Tuning a minibinder against V-type ATP synthase subunit E

The target was V-type ATP synthase subunit E from Candidatus Peregrinibacteria, possibly a single domain of it.

Target sequence: MSLQDIHEAIKAQADEEIATLQREYQHTLRRHSEENEREIAEKKRVFRERFKKDVTQERIHRSMQLSLQKRNILLQKKQEILSSVYNQVIDRLCALTADTLKQFLFHCIQQCPENGMVRPAADHARILQTLLVGKSGIVVGESITARGGFLFITGDQERDFTFEHLVFAYLRPATEVETGGRLFSSTV

Starting design: MSEARERVLEEFEEALREIRRAGRRNSREAKNEALSWAGAVYLAALLDGGEPTERERRFFERAARV

The two are predicted to dock like this:
């Protein structure tokens, strides 16, 4: 056996060991690559499911919020229309003929005590002065800011016969449900 | 019923006849006008302290049909 034969055997064994290590390294890389691909796919799946769930929950939440907002807008519009009707009642009272308005205001005065002071709305001061000529216990005071009618003051007490008060404190509470029913009745 | 109540009713009965004579359609504006007249009539009745008369009830029904 020559020295050259020993060197060739050592080289052949080394080449075989290198080839084995290369095959083992390639198998390790393939295994890690496959593991990473599975991990990435699983993370993508979990993310998609979570994203889908989150989108669904957000759509439900927004749908609920939109429904409440629409309801509130409709309720606000209904209240504006109701208020407009009751403001128009005041306008109709102010637009009565002089004789009818005199009778209306006279009827309000008849609900008052025999003694006191009337503070009229500016537009009704002259009519009220005329109506009070026969009532010596009642004096006409300084005008008030009101659309119509008067305040009646006796001692510490104040009675409000302004058209705003008559309509919004008496008429509206007594009729609001029926008026709303007539204005907003469902038609298909 | 008081003269005030009767005069208010008469005045708005005429106003309602004008809507019908003009052939105004069933609209929110026409309903609002009719209800405002019914409101004025009802307020006059409340101040009188009595129940609505038959004439007032007929007026309310006519106003409702606008």
């Amino acid at each position: 056996m020559s020295l050259q034969d020993i060197h060739e055997a050592i080289k052949a064994q080394a080449d075989e060991e290198i080839a084995t290590l290369q095959r083992e390294y390639q198998h390790t890389l393939r295994r890690h690559s496959e593991e990473n691909e599975r991990e990435i796919a699983e993370k993508k799946r979990v993310f998609r499911e979570r994203f889908k769930k989150d989108v669904t929950q957000e759509r439900i939440h927004r749908s609920m919020q939109l429904s409440l907002q629409k309801r509130n807008i409709l309720l606000q519009k209904k209240q504006e229309i109701l208020s407009s009707v009751y403001n128009q009642v005041i306008d109709r009272l102010c637009a009565l003929t002089a004789d009818t308005l005199k009778q209306f205001l006279f009827h309000c005065i008849q609900q008052c005590p025999e003694n006191g002071m009337v503070r009229p709305a500016a537009d009704h001061a002259r009519i009220l002065q005329t109506l009070l000529v026969g009532k010596s216990g009642i004096v006409v005071g300084e005008s008030i800011t009101a659309r119509g009618g008067f305040l009646f003051i006796t001692g510490d007490q104040e009675r409000d016969f302004t058209f705003e008060h008559l309509v919004f404190a008496y008429l509206r509470p007594a009729t609001e449900v029926e008026t709303g029913g007539r204005l907003f009745s469902s038609t298909v | 019923m008081s003269e005030a109540r009767e005069r208010v009713l008469e005045e708005f009965e005429e106003a309602l006849r004008e809507i019908r004579r003009a052939g105004r359609r069933n609209s929110r504006e026409a309903k609002n006008e009719a209800l405002s007249w019914a409101g004025a009539v009802y307020l006059a009745a409340l101040l009188d302290g009595g129940e609505p008369t038959e004439r007032e009830r007929r007026f309310f029904e006519r106003a409702a049909r606008v």

The starting design, a 66-residue helical minibinder, lay against a mostly helical site. Its first helix met target L96, T97, T100 and Q103. Its second ran past target V85, V89 and R92 toward F104, L166 and L171, and its third touched target R182. All structures and binding effects here were computed, and none was measured. Mutations always refer to binder residues.

Mutant 1. R7W+N32D changed R7, which lay against target T100 and Q103, and N32, which touched target V85. The pair was predicted to bind much more weakly than the starting design. No reliable pose emerged, so neither the bulky ring nor the new charge could be singled out.

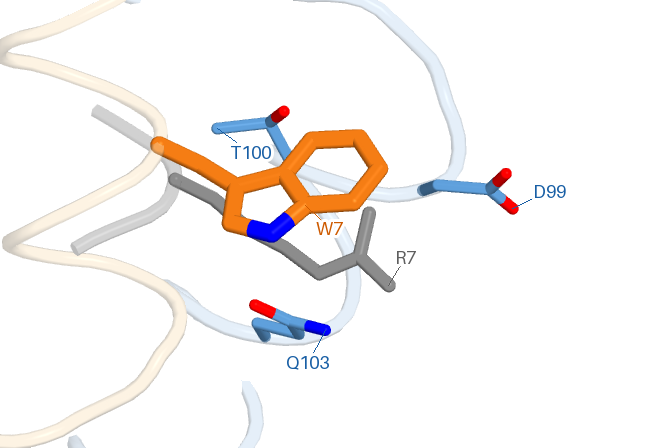
R7W near target D99, T100 and Q103, with the old side chain gray, the new one orange and target residues blue. Each close-up shows one of several predicted models, with close polar atoms joined by dashes; the text goes by what most predictions agree on, which may be fewer bonds.

Mutant 2. S36T altered a serine that touched target Q88 and V89 and hydrogen-bonded to R92. Predicted binding was far weaker, and the binder could not be placed with confidence. Threonine keeps the hydroxyl, but its extra methyl may have been hard to accommodate in this design.

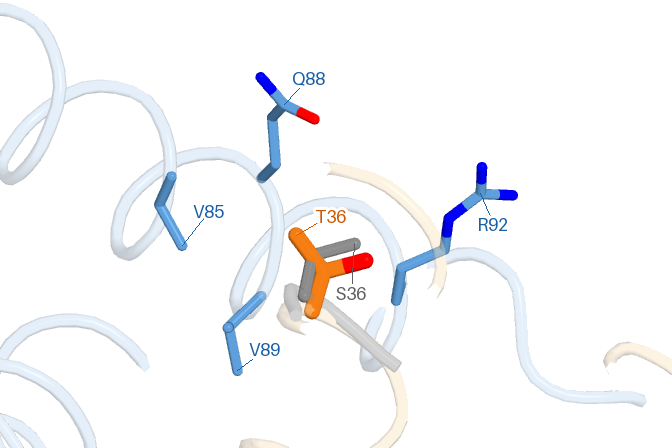
S36T beside target V85, Q88, V89 and R92.

Mutant 3. In E11L+F12Y, the original E11 hydrogen-bonded to target T100 and to both the side chain and backbone of T97, while F12 rested on target R92 and L96. This mutant was predicted to bind much more weakly. Its pose was uncertain. Leucine cannot make those hydrogen bonds, a plausible cost, although the tyrosine may also have contributed.

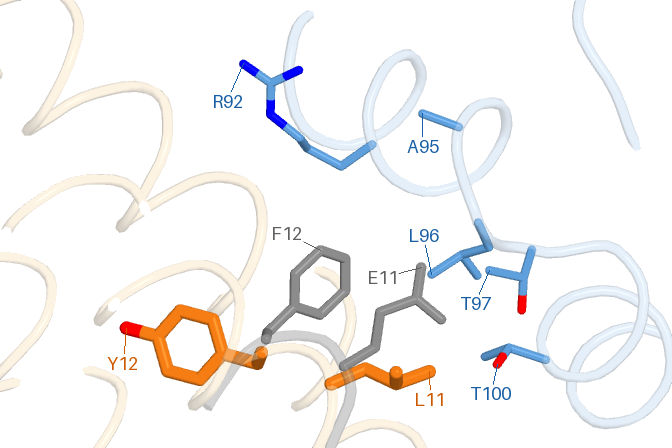
E11L+F12Y with target R92, A95, L96, T97 and T100.

Mutant 4. E33R+G39L replaced E33, which formed a salt bridge with target R92, and G39, which only grazed target V89 and L171. The result was predicted to bind more tightly and became the best design so far. L39 nestled among target Y86, V89, L171 and T175, whereas R33 put a positive charge near R92, and binder R28 and Y42 lost contacts. Filling a largely hydrophobic hollow probably outweighed these costs, though neither mutation was tried alone.

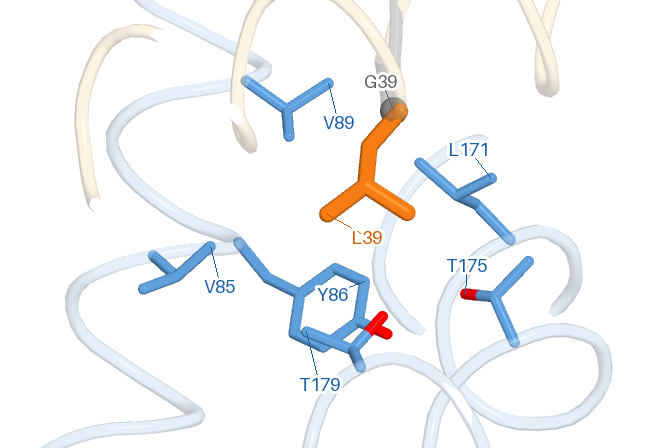
G39L among target V85, Y86, V89, L171, T175 and T179.

Mutant 5. A44Y+F60W enlarged A44, just within reach of target F104, and F60, which leaned on target E178. Compared with mutant 4, much weaker binding was predicted. Y44 met F104, and W60 hydrogen-bonded to E178 and reached target R182, but binder E3 and A4 lost touch with target Q103 and H107. The added bulk may have displaced the start of the first helix.

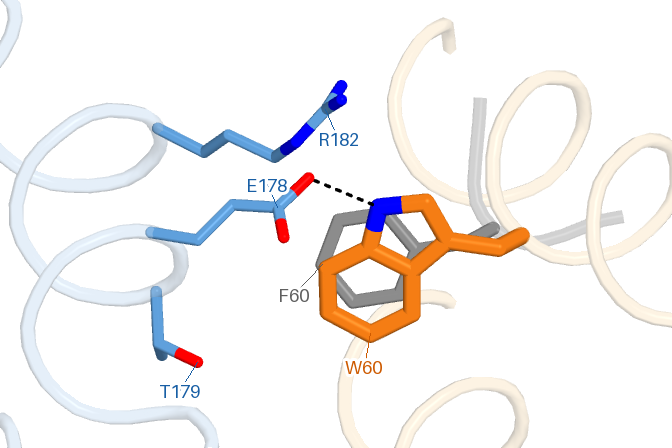
F60W near target E178, T179 and R182.

Mutant 6. L43M+D48H changed L43, seated against target F104, L166 and L171, and D48, which hydrogen-bonded to target H107. The mutant was predicted to bind far more weakly. With no dependable pose, it was unclear whether the flexible methionine or the loss of the aspartate mattered more.

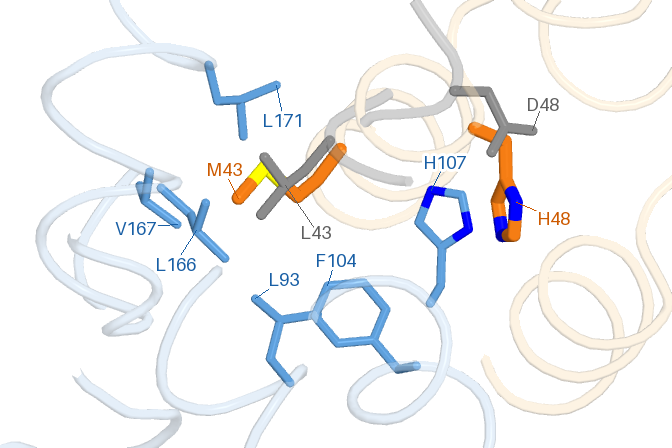
L43M+D48H with target L93, F104, H107, L166, V167 and L171.

Mutant 7. R7Q+D48E involved R7, in contact with target Q103, and again D48, the partner of target H107. Predicted binding was essentially unchanged, and mutant 4 was kept. Q7 still touched Q103, and E48 lay against H107 without the hydrogen bond. Neither the arginine's charge nor that bond appeared essential.

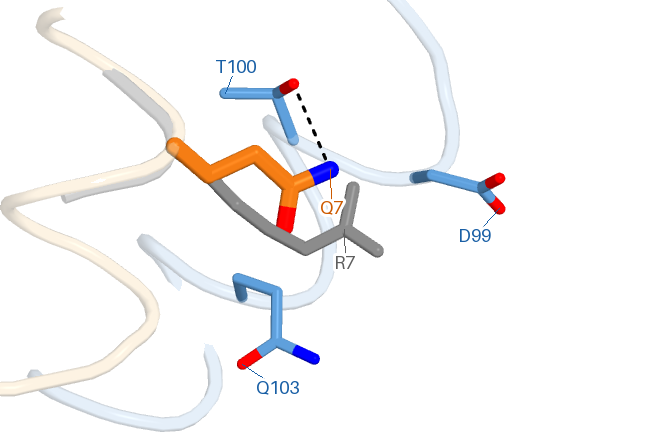
R7Q beside target D99, T100 and Q103.

Mutant 8. F12S+A40R shrank F12, which covered target R92 and L96, and enlarged A40, which only brushed target V89, R92 and L93. Binding was predicted to be much weaker, and no convincing pose was found. Serine would give up the ring's packing, while arginine could crowd a tight spot beside the positive R92, so either might have been responsible.

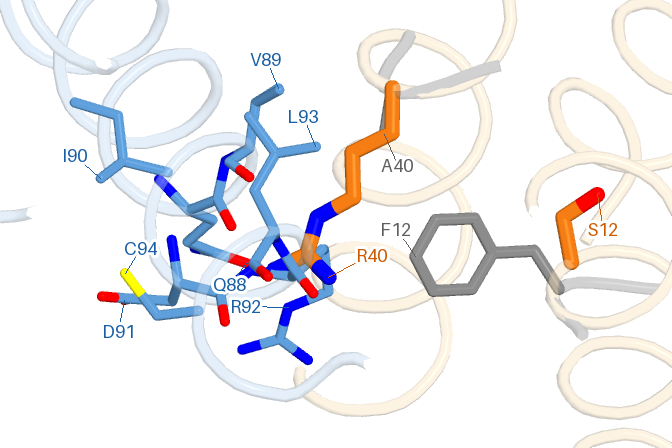
F12S+A40R laid onto the earlier design's pose, with target residues Q88 through C94.

Mutant 9. N32R+L43F replaced N32, next to target V85, and L43, in the patch formed by target F104, L166 and L171. This pair was predicted to bind far more weakly. R32 additionally reached target I81, and F43 reached L93, but binder A4, R7 and L39 lost contacts with target H107, Q103 and L171, respectively. The larger side chains may have shifted how the binder sat.

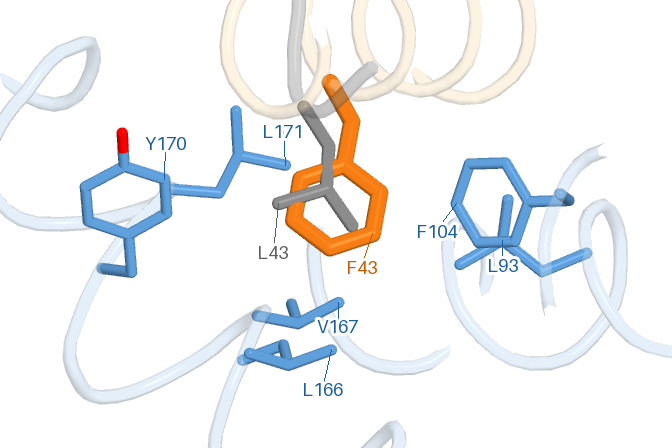
L43F among target L93, F104, L166, V167, Y170 and L171.

Mutant 10. S36T was tried again, now on mutant 4, where the serine touched target Q88 and V89. The prediction was much weaker binding. T36 kept both neighbours, but binder K31 lost its hydrogen bond to the backbone of target R182, N32 left target V85, and L39 left target L171. The methyl may have nudged the second helix, with new contacts from binder E11 and Y42 failing to compensate.

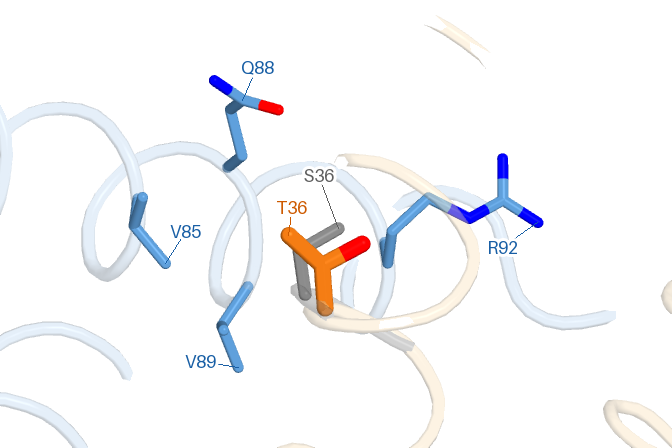
S36T with target V85, Q88, V89 and R92.

Mutant 11. V8I lengthened a valine that made only glancing contact with target L96, T100 and F104. It was predicted to bind about as tightly as the best design so far and was not kept. I8 settled against L96 and F104, while binder A4 and L39 lost contact with target H107 and L171. The gains and losses may have cancelled.

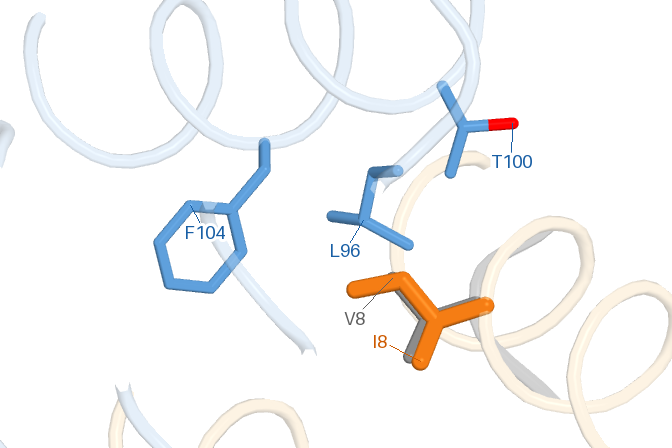
V8I near target L96, T100 and F104.

Mutant 12. E11D+L39N shortened E11, hydrogen-bonded to target T97 and T100, and replaced L39, lodged among target Y86, V89, L171 and T175. Far weaker binding was predicted. D11 preserved the hydrogen bonds, while N39 traded leucine's packing for hydrogen bonds to target T175 and T179. The lost hydrophobic filling was the likelier cause, though the pairing left this unproven.

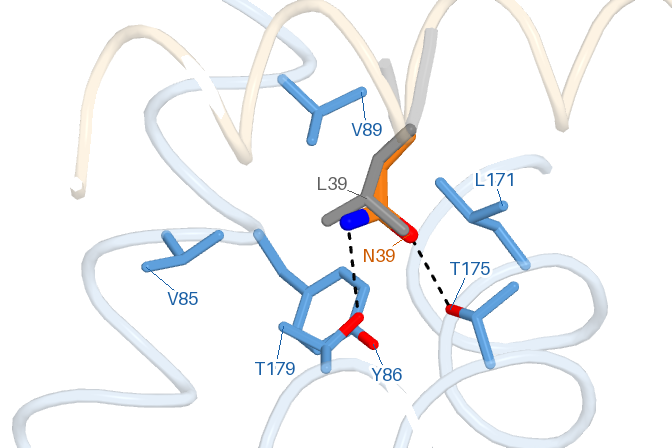
L39N among target V85, Y86, V89, L171, T175 and T179.

Mutant 13. L39Y changed only the leucine that sat between target Y86, V89, L171 and T175. It was predicted to bind much more weakly. Y39 reached target V85 and hydrogen-bonded to T179 but left V89, and binder K31, N32 and F60 lost their contacts with target R182, V85 and E178. The ring was probably too large to fit without disturbing its surroundings.

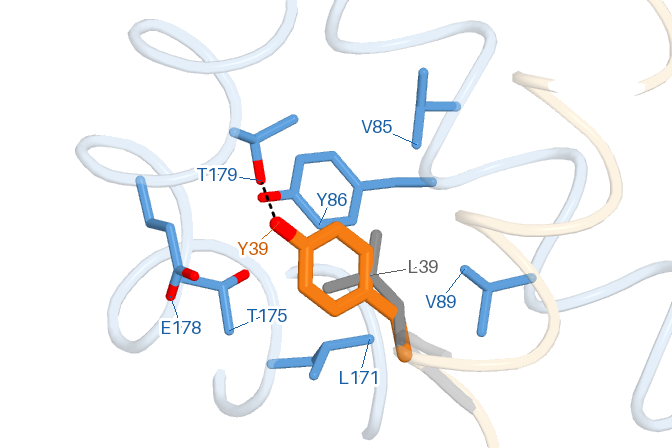
L39Y with target V85, Y86, V89, L171, T175, E178 and T179.

Mutant 14. K31D+L39I altered K31, which hydrogen-bonded to the backbone of target R182, and the same leucine in the hollow by target Y86 and V89. Predicted binding again became far weaker, with no trustworthy pose. Aspartate cannot donate lysine's hydrogen bond, and isoleucine branches closer to the backbone than leucine, but their effects could not be separated.

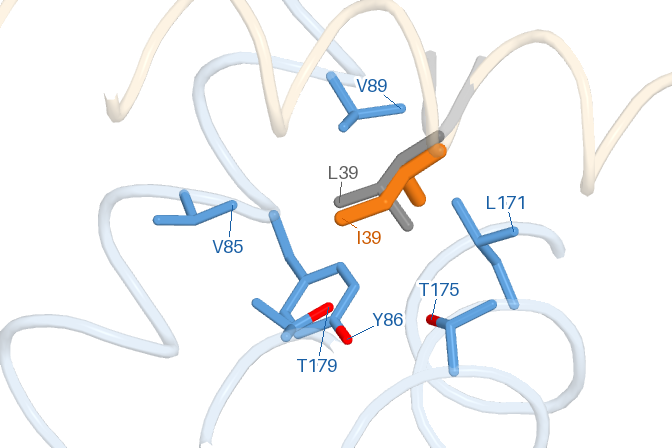
L39I near target V85, Y86, V89, L171, T175 and T179.

Mutant 15. E10R reversed the charge of a first-helix residue with no stable target contact. This mutant was predicted to bind more tightly and replaced mutant 4 as the best design so far. R10 had no lasting contact either, and L39 lost touch with target L171, so the contacts did not explain the gain.

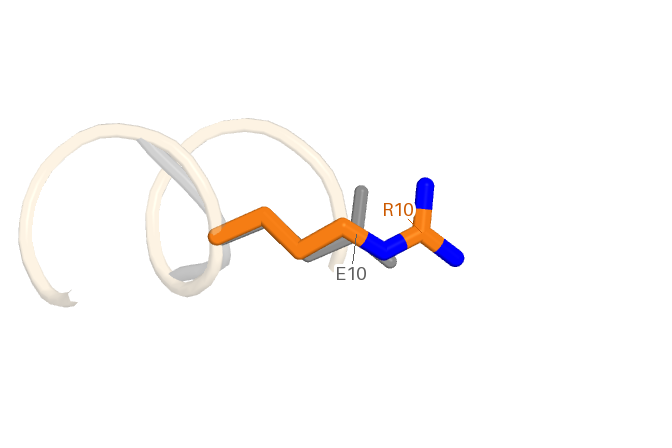
E10R, with no target residue close enough to be drawn.

Mutant 16. I19L+S36T, made on mutant 15, changed I19, which had no regular target contact, and S36, which touched target Q88 and V89 and hydrogen-bonded to R92. The pair was predicted to bind more tightly and was carried forward. L19 stayed off the interface, while T36 held on to V89 and the bond to R92. Binder N32 exchanged its contact with target V85 for a hydrogen bond to Q88, and L39 and Y42 regained target L171, although K31 and L43 lost contacts. Since S36T alone had twice fared badly, L19 or the inherited R10 may have helped the helices accommodate threonine.

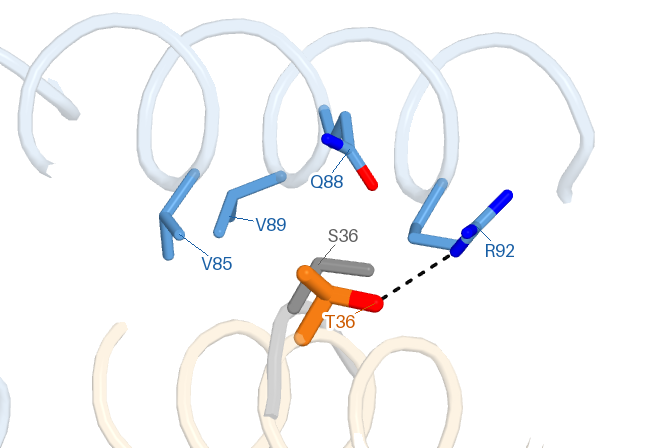
S36T next to target V85, Q88, V89 and R92.

Mutant 16 was the best design overall, carrying E10R+I19L+E33R+S36T+G39L. It had a confidently modelled interface and was predicted to bind much more tightly than the starting design.

Final design: MSEARERVLREFEEALRELRRAGRRNSREAKNRALTWALAVYLAALLDGGEPTERERRFFERAARV

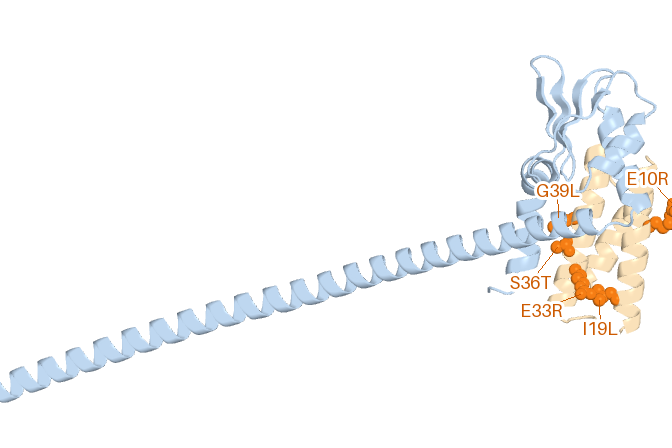
The whole final complex, with the target pale blue, the binder pale orange and side chains that differ from the start as orange spheres.

For this target, the predictions favored a hydrophobic second helix, with leucine at binder position 39 filling the hollow lined by target Y86, V89, L171 and T175. Binder Y42, L43, L46 and L47 extended that surface across target F104, L166 and L171. On the first helix, they favored keeping an acidic side chain at 11 to hydrogen-bond with target T97 and T100, and phenylalanine at 12 against target R92 and L96. Position 36 suited a small hydroxyl-bearing residue near target R92, with threonine favored only alongside R10 and L19. Positions 7, 8 and 48 tolerated mild changes, and the salt bridge from 33 appeared dispensable once L39 was present.

The predictions argued against tyrosine at 39 and, less directly because mutations were paired, against asparagine or isoleucine there, replacing L43, or adding bulk at 40, 44 and 60. They did not reward a new contact or hydrogen bond that came at the expense of the overall fit.